# Tuning an antibody Fv against ribosomal protein uL22c

The surface this Fv covers is mostly helical, with an adjoining loop, and presents a methionine and a phenylalanine flanked by glutamates. It belongs to the large ribosomal subunit protein uL22c of *Phaeodactylum tricornutum*. All structures and outcomes here are computed predictions of the interface, not measurements.

Target sequence: MSNTQSVTAVAKYIRMSPHKIRRVLDQIRGRSYQEALMILEFLPYDAGGPIWQVIHSAAANAKHNSGLDKKKLIIDKVFADEGPKLKRIRPRAQGRAYKILKPTCHITVVMKAID

Starting Fv: VH: EVKLVESGGGLVQPGGSLKLSCATSGFTFSDSLMYWVRQNSEKRLEWVAFIFSIEDITFYADIVKGRFTISRDNAKNTLYLQMSRLKSEDTAMYYCTRSEKLEVDDGLGRYVIVDWGQGTLVTVSA VL: DIQMTQTTSSLSASLGDRVTISCRASQDIGNNVNWYQQKPDGTVKLLIFYASNLQSGVPSRFSGSGSGTDYSLTISNLEQEDIATYFCQQLRNYYPTFGGGTKLEIL

Computed backbone of the complex, before any changes:
Amino acid sequence: MSNTQSVTAVAKYIRMSPHKIRRVLDQIRGRSYQEALMILEFLPYDAGGPIWQVIHSAAANAKHNSGLDKKKLIIDKVFADEGPKLKRIRPRAQGRAYKILKPTCHITVVMKAID
Amino acid sequence: EVKLVESGGGLVQPGGSLKLSCATSGFTFSDSLMYWVRQNSEKRLEWVAFIFSIEDITFYADIVKGRFTISRDNAKNTLYLQMSRLKSEDTAMYYCTRSEKLEVDDGLGRYVIVDWGQGTLVTVSA
Amino acid sequence: DIQMTQTTSSLSASLGDRVTISCRASQDIGNNVNWYQQKPDGTVKLLIFYASNLQSGVPSRFSGSGSGTDYSLTISNLEQEDIATYFCQQLRNYYPTFGGGTKLEIL
């Protein structure tokens, strides 16, 4: 069984819905770190940016802290959890205001190094 | 203005090796996404390898994996393709290409291969 | 992977004519198609990117259209310098694939 160090990164309070983020995460699950970065770089969606930053930062820390080779990192687990909803007040043309709730999410990425 | 000049092509026997160079100017080489693209005798174009400045990411077409290595030297603004264990089907004109992120009407950028060199011919025959 | 097909391999037309070159993708590519001109000397130049956007410095007689799987390049008012082979190319993902090319000859 191949077994090596895992690297975990979490980005909290991302101001996007978990559904938008999960669609992007599905495209990178199981991919190499380098392929995941290219997939995210070519996406036309705003959701790719936060995920790109999370995995890029985690890989840099893995190299700096543990001497891991980024070329051997694989995206092992990725998921998004619901965060708190942000309350906004939106005026209406008839003089009444109403609240809307803006979603947030927390992104978790686990990468593993393979020989 | 952007210039891409390939060199290093030639005649080589099967199993041989050859190193192609692409001298560049007119753009920030260290920030670039570049491909080697080849054109065979039937005039088909196919990508061979690419390198991206972010993380020095490299990828290869399946038909050249393990035989070709793309690399770059930022101090010399030069892209390389090291070719080993050459086969007759590797006979082609090899183009150095540069991609750029171009903005379209939706305000989002797309990578597009914009600039091509003149090509360098590699012939693999016994 | 995504295959690009140009069923017409060569085409003859007269100066001043309007021609249309077709390209079909094996799946929906979301307008991620580019068009290239290769002159007889081997020089390659970008004409159209993202299906319909004219590259800087390219004459306005070139235009691109299409969506989904079906795309085309139109050249109006043909000039002698338009003698070339024309390639479509997809770059939906980070590895490009090219059509087989359409060679244009002017009578």

H: and L: mark the binder's heavy and light chains, each numbered sequentially; unprefixed residues are the target's. Each mutant is made from the template, meaning the best design so far.

## 1. H:G107T + H:G109H

After H:G107T + H:G109H, the binder is predicted to hold the target more tightly than the starting Fv does. Neither CDR-H3 glycine has a steady contact. The new H:Thr107 rests against Tyr45, while H:His109 still finds no partner. Nearby, H:Leu108 also reaches Tyr45, and H:Arg110 gains a hydrogen bond to the Phe42 backbone. Replacing flexible glycines may steady the loop, though either mutation could be responsible. This becomes the template.

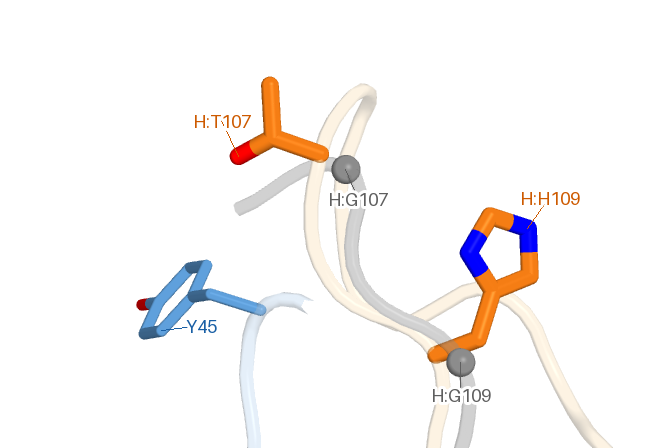
H:G107T + H:G109H beside Tyr45, with old side chains gray, new ones orange and target residues blue. Here and below, any dashes link polar atoms that lie close in one sampled model; only those that persist from model to model count as bonds in the text.

## 2. H:F50Y + H:Y111L

H:F50Y + H:Y111L yields a binder expected to grip far less firmly than the template. In CDR-H3, H:Leu111 still touches Glu41 and Phe42 but cannot make tyrosine's hydrogen bond to Glu41, and the salt bridge from H:Lys101 to Glu41 also disappears. In CDR-H2, H:Tyr50 keeps Met38 and adds Phe42. Covering a carboxylate while removing its polar partners is a likely cost. The template stays.

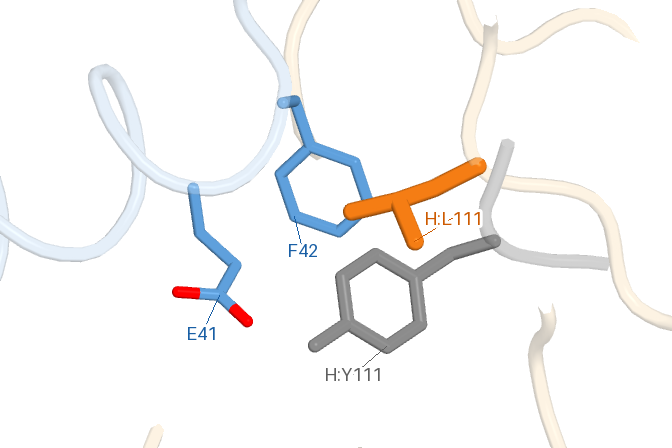
H:Y111L with Glu41 and Phe42.

## 3. H:I57V + H:L108Y

The H:I57V + H:L108Y mutant is modelled as binding less strongly than the template. Valine, one carbon shorter, keeps this CDR-H2 position on Gln34 and Met38 but no longer reaches Leu37. H:Tyr108 meets Pro44 and Tyr45 just as leucine does. Poorer hydrophobic packing may explain the drop, although the ring could also contribute. Neither is kept.

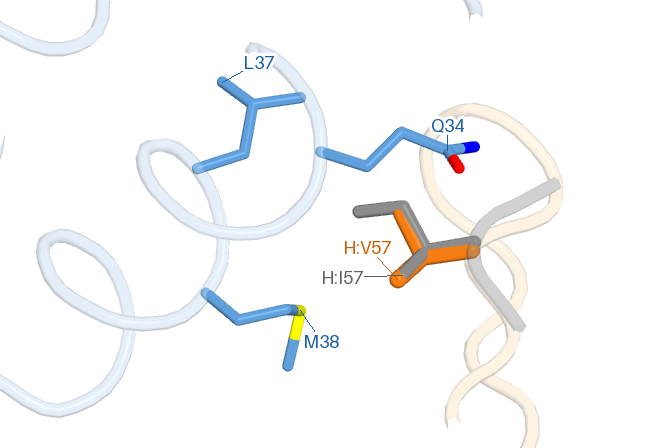
H:I57V with Gln34, Leu37 and Met38.

## 4. H:Y35T + H:L108I + H:Y111G + L:Y94H

After H:Y35T + H:L108I + H:Y111G + L:Y94H, the predicted hold is far looser than the template's. The mutant cannot be placed reliably, so only the old contacts offer clues. H:Tyr111 and CDR-L3's L:Tyr94 both lie against Phe42 while hydrogen-bonding to Glu41 and Glu35, respectively. Losing both plausibly matters more than reshaping H:Leu108 or shrinking H:Tyr35, which only grazes Phe42. All four are dropped.

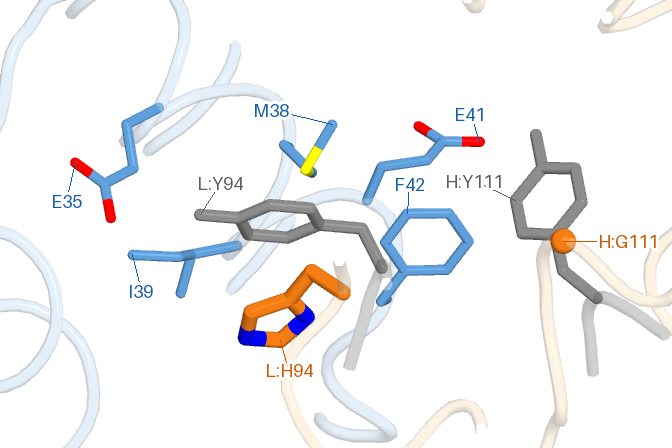
L:Y94H and H:Y111G with Glu35, Met38, Ile39, Glu41 and Phe42.

## 5. H:F59M + H:K101Y + H:R110K + L:R92T

H:F59M + H:K101Y + H:R110K + L:R92T gives a much weaker computed grip than the template's. Its bound geometry is uncertain. Tyrosine cannot replace the charge H:Lys101 offers Glu41, and lysine may not reproduce the bond from H:Arg110 to the Phe42 backbone. Changing H:Phe59, on Gln34 and Glu35, or the peripheral L:Arg92 could add to the damage. The template stands.

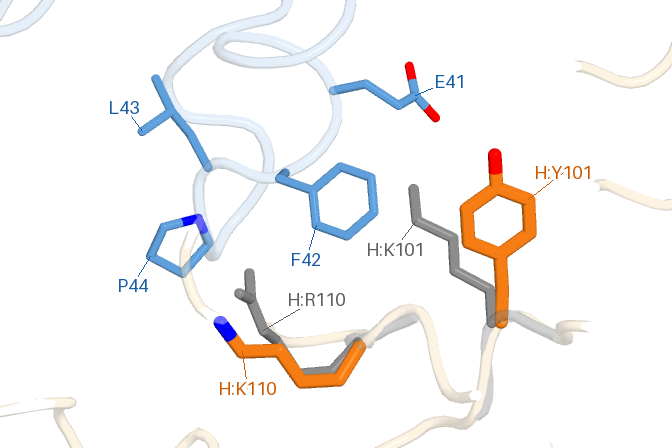
H:K101Y and H:R110K, overlaid on the template's pose, with Glu41, Phe42, Leu43 and Pro44.

## 6. H:T107S + L:Y94F

The H:T107S + L:Y94F mutant is predicted to bind about as strongly as the template. Serine preserves the Tyr45 contact. L:Phe94 loses the hydrogen bond to Glu35 but still covers Glu35, Met38 and Phe42, and neighbouring L:Tyr95 now bonds to that glutamate. The hydroxyl seems dispensable, at least when a neighbour can stand in. The template is unchanged.

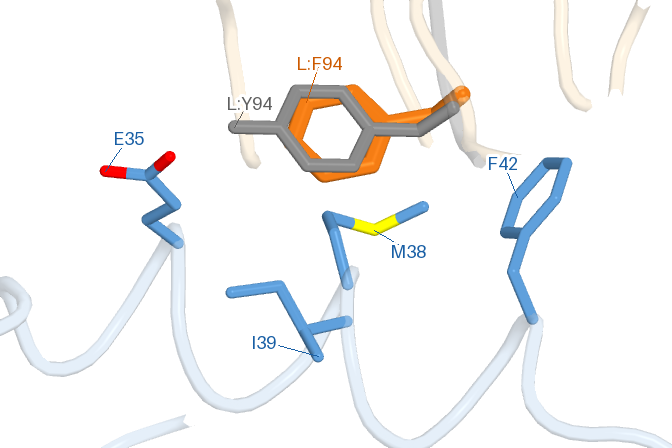
L:Y94F with Glu35, Met38, Ile39 and Phe42.

## 7. H:I54L + H:F59N + H:L108W + L:Y94M

After H:I54L + H:F59N + H:L108W + L:Y94M, the binder is expected to hold on far more loosely than the template. No dependable pose emerges. The mutations remove two rings from around Glu35, reshape the side chain on Trp52 and put a bulky indole where leucine meets Pro44 and Tyr45. Any of these could disturb packing, and none is kept.

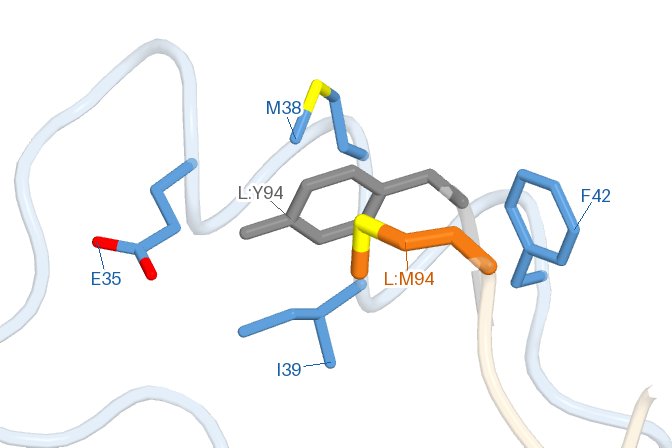
L:Y94M with Glu35, Met38, Ile39 and Phe42.

## 8. H:I57Q + L:Y94S

H:I57Q + L:Y94S yields a binder modelled as gripping far less firmly than the template. Its contacts cannot be assigned with confidence. In the template both positions touch Met38, with H:Ile57 extending to Leu37 and L:Tyr94 to Phe42. Polar glutamine and small serine probably cover this greasy patch poorly. Both are discarded.

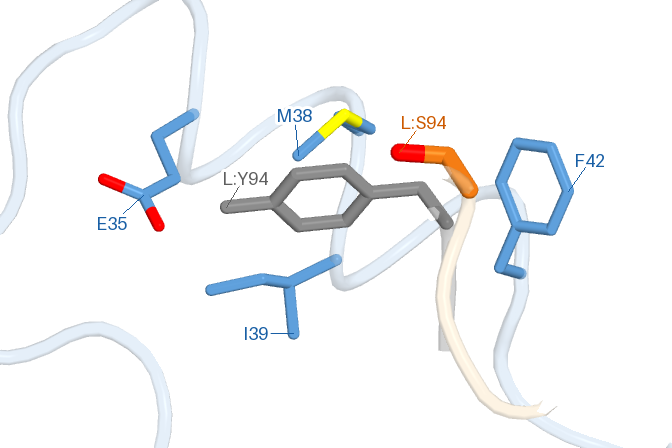
L:Y94S with Glu35, Met38, Ile39 and Phe42.

## 9. H:F50Y + H:T107S + H:L108D + L:Y94H

For H:F50Y + H:T107S + H:L108D + L:Y94H, computed binding is far weaker than the template's. H:Asp108 only brushes Pro44 and Tyr45, H:Ser107 leaves Tyr45, and H:Arg110 loses its bond to Phe42. Since serine keeps its contact in mutant 6, the likelier cause is charged aspartate facing two rings. H:Tyr50 stays on Met38, while L:His94 retains Met38 and Phe42 but gives up Glu35. The template stays.

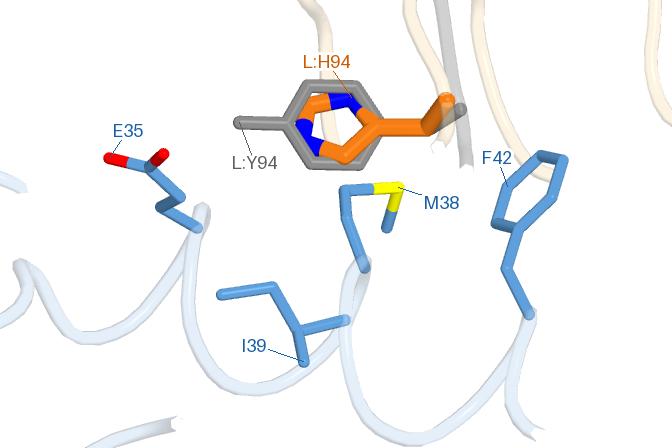
L:Y94H with Glu35, Met38, Ile39 and Phe42.

## 10. H:F50L + L:Y94W

After H:F50L + L:Y94W, the predicted hold is about as tight as the template's. L:Trp94 loses the Glu35 hydrogen bond but keeps tyrosine's packing partners and adds Ile39. H:Leu50 nearly lets go of Met38, which H:Phe59 picks up, and L:Leu91 slips off Phe42. Gains and losses may cancel. Neither mutation carries forward.

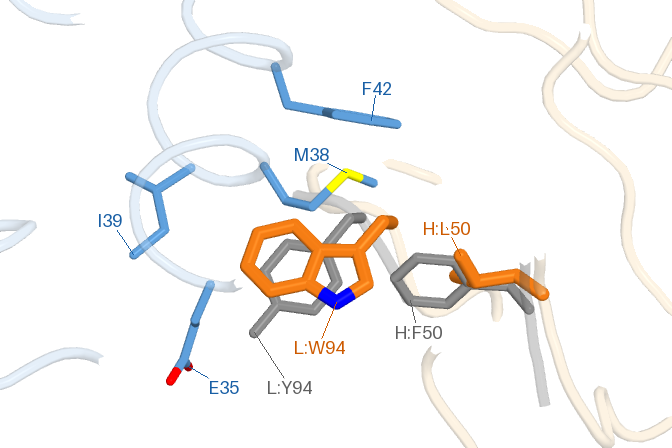
L:Y94W and H:F50L with Glu35, Met38, Ile39 and Phe42.

## 11. H:L108F + L:L91V

H:L108F + L:L91V gives a binder expected to grip less firmly than the template. As in mutant 3, a ring replacing H:Leu108 finds nothing beyond Pro44 and Tyr45. The shorter L:Val91 scarcely reaches Phe42, and H:Glu55 loses Leu37. Thinner packing around Phe42 is a plausible cause. Both are dropped.

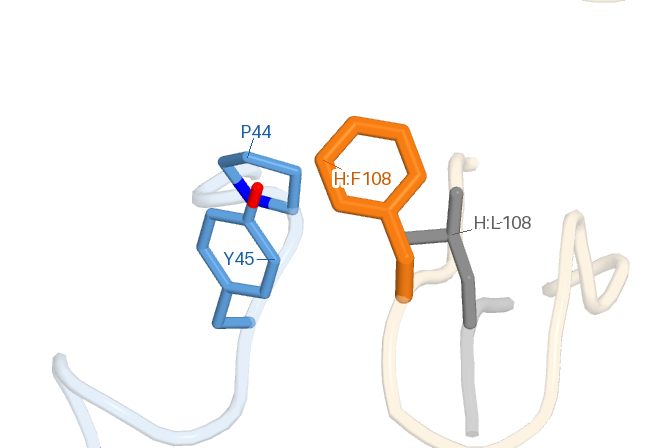
H:L108F with Pro44 and Tyr45.

## 12. H:F50M + H:I54V + H:D56N + H:F59L

The H:F50M + H:I54V + H:D56N + H:F59L mutant is predicted to bind more strongly than the template. All four sit in CDR-H2. H:Met50 keeps Met38, H:Val54 keeps Trp52, and H:Leu59 adds Met38 to the Gln34 and Glu35 contacts. Where aspartate hardly meets Gln34, H:Asn56 makes a backbone hydrogen bond to it.

Nonaromatic side chains may fit the helix more closely, and removing a negative charge may help near an acidic surface, but no single mutation can be credited. This is the new template.

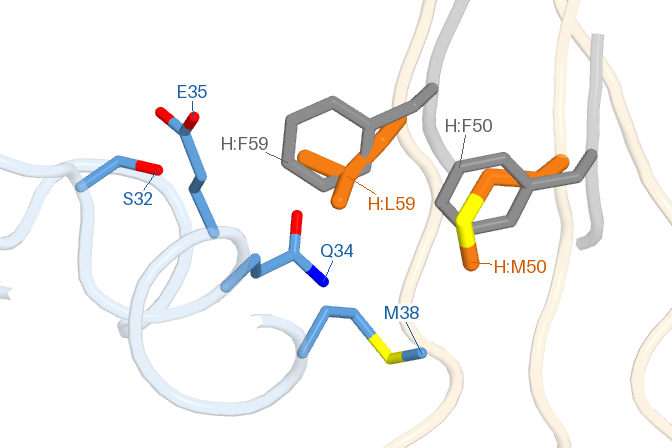
H:F59L and H:F50M with Ser32, Gln34, Glu35 and Met38.

## 13. H:L33Y + H:Y35W + H:V54I + L:N93H

After H:L33Y + H:Y35W + H:V54I + L:N93H, the modelled hold is far looser than the new template's. In CDR-H1, H:Tyr33 trades leucine's Phe42 contact for packing and a hydrogen bond with Glu41. H:Ile54 still meets Trp52, and H:Trp35 and L:His93 remain marginal. However, H:Glu55 loses its packing on Leu37 and His56, and H:Asn56 its bond to Gln34. The added bulk may displace CDR-H2, outweighing the new bond. None is kept.

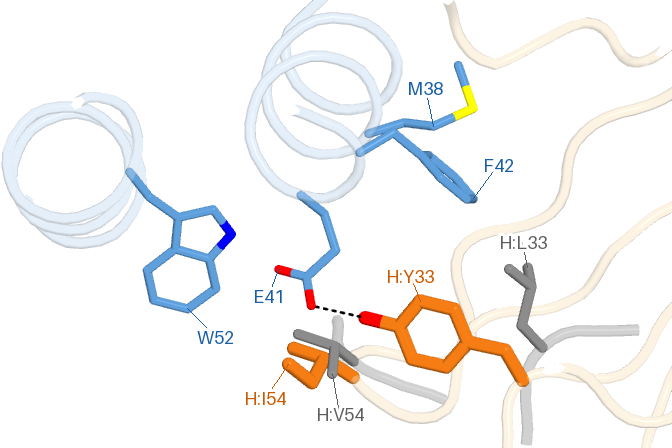
H:L33Y and H:V54I with Met38, Glu41, Phe42 and Trp52.

## 14. H:Y35W + H:I57Y + L:N93D + L:Y94K

H:Y35W + H:I57Y + L:N93D + L:Y94K yields a far weaker predicted grip than the template's. There is no trustworthy pose to inspect. Lysine could in principle pair with Glu35, but it replaces a ring covering Met38, Ile39 and Phe42, and tyrosine may crowd the space H:Ile57 fills. The other two positions merely skim Phe42 in the template, which is retained.

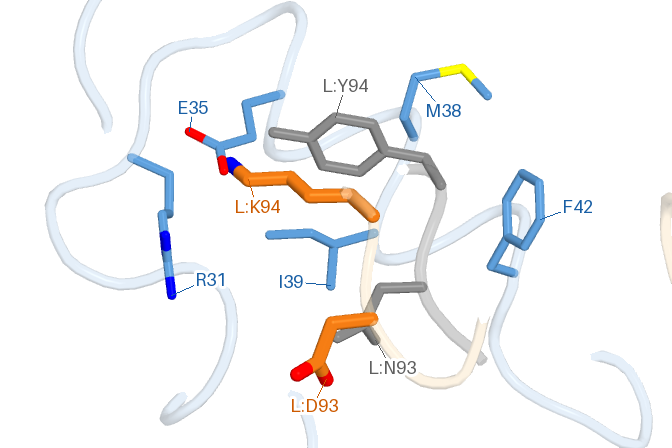
L:Y94K and L:N93D, overlaid on the template's pose, with Arg31, Glu35, Met38, Ile39 and Phe42.

## What this target wants

The best design is mutant 12, carrying H:F50M + H:I54V + H:D56N + H:F59L + H:G107T + H:G109H. Its interface is confidently modelled, and its predicted binding is far stronger than the starting Fv's.

Final Fv: VH: EVKLVESGGGLVQPGGSLKLSCATSGFTFSDSLMYWVRQNSEKRLEWVAMIFSVENITLYADIVKGRFTISRDNAKNTLYLQMSRLKSEDTAMYYCTRSEKLEVDDTLHRYVIVDWGQGTLVTVSA VL: DIQMTQTTSSLSASLGDRVTISCRASQDIGNNVNWYQQKPDGTVKLLIFYASNLQSGVPSRFSGSGSGTDYSLTISNLEQEDIATYFCQQLRNYYPTFGGGTKLEIL

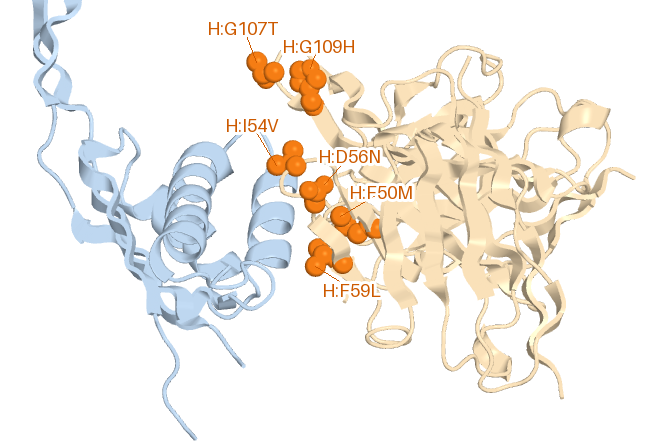
The final complex, with the target pale blue, the binder pale orange and mutated side chains as orange spheres.

The predictions favor hydrophobic cover over Met38 and Phe42. H:Met50, H:Phe52, H:Ile57 and H:Leu59 surround the first, while H:Leu33, H:Tyr111 and L:Leu91 surround the second. L:Tyr94 spans both and appears to need a large, hydrophobic ring: phenylalanine and tryptophan are tolerated in the pairs tried.

They also favor polar partners around that core: H:Lys101 and H:Tyr111 for Glu41, H:Glu55 for Tyr33, His56 and Lys70, H:Asn56 for Gln34, and H:Arg110 for the Phe42 backbone. Modest aliphatic side chains suffice at the edges, with H:Val54 on Trp52 and H:Leu108, no longer flanked by glycines, on Pro44 and Tyr45.

Because every mutant combines changes, the warnings are inferences. Avoid shortening H:Ile57 or L:Leu91, replacing H:Leu108 with a ring or an acid, adding bulk to CDR-H1, stripping Glu41 of its partners, or swapping L:Tyr94 for histidine or a nonaromatic residue.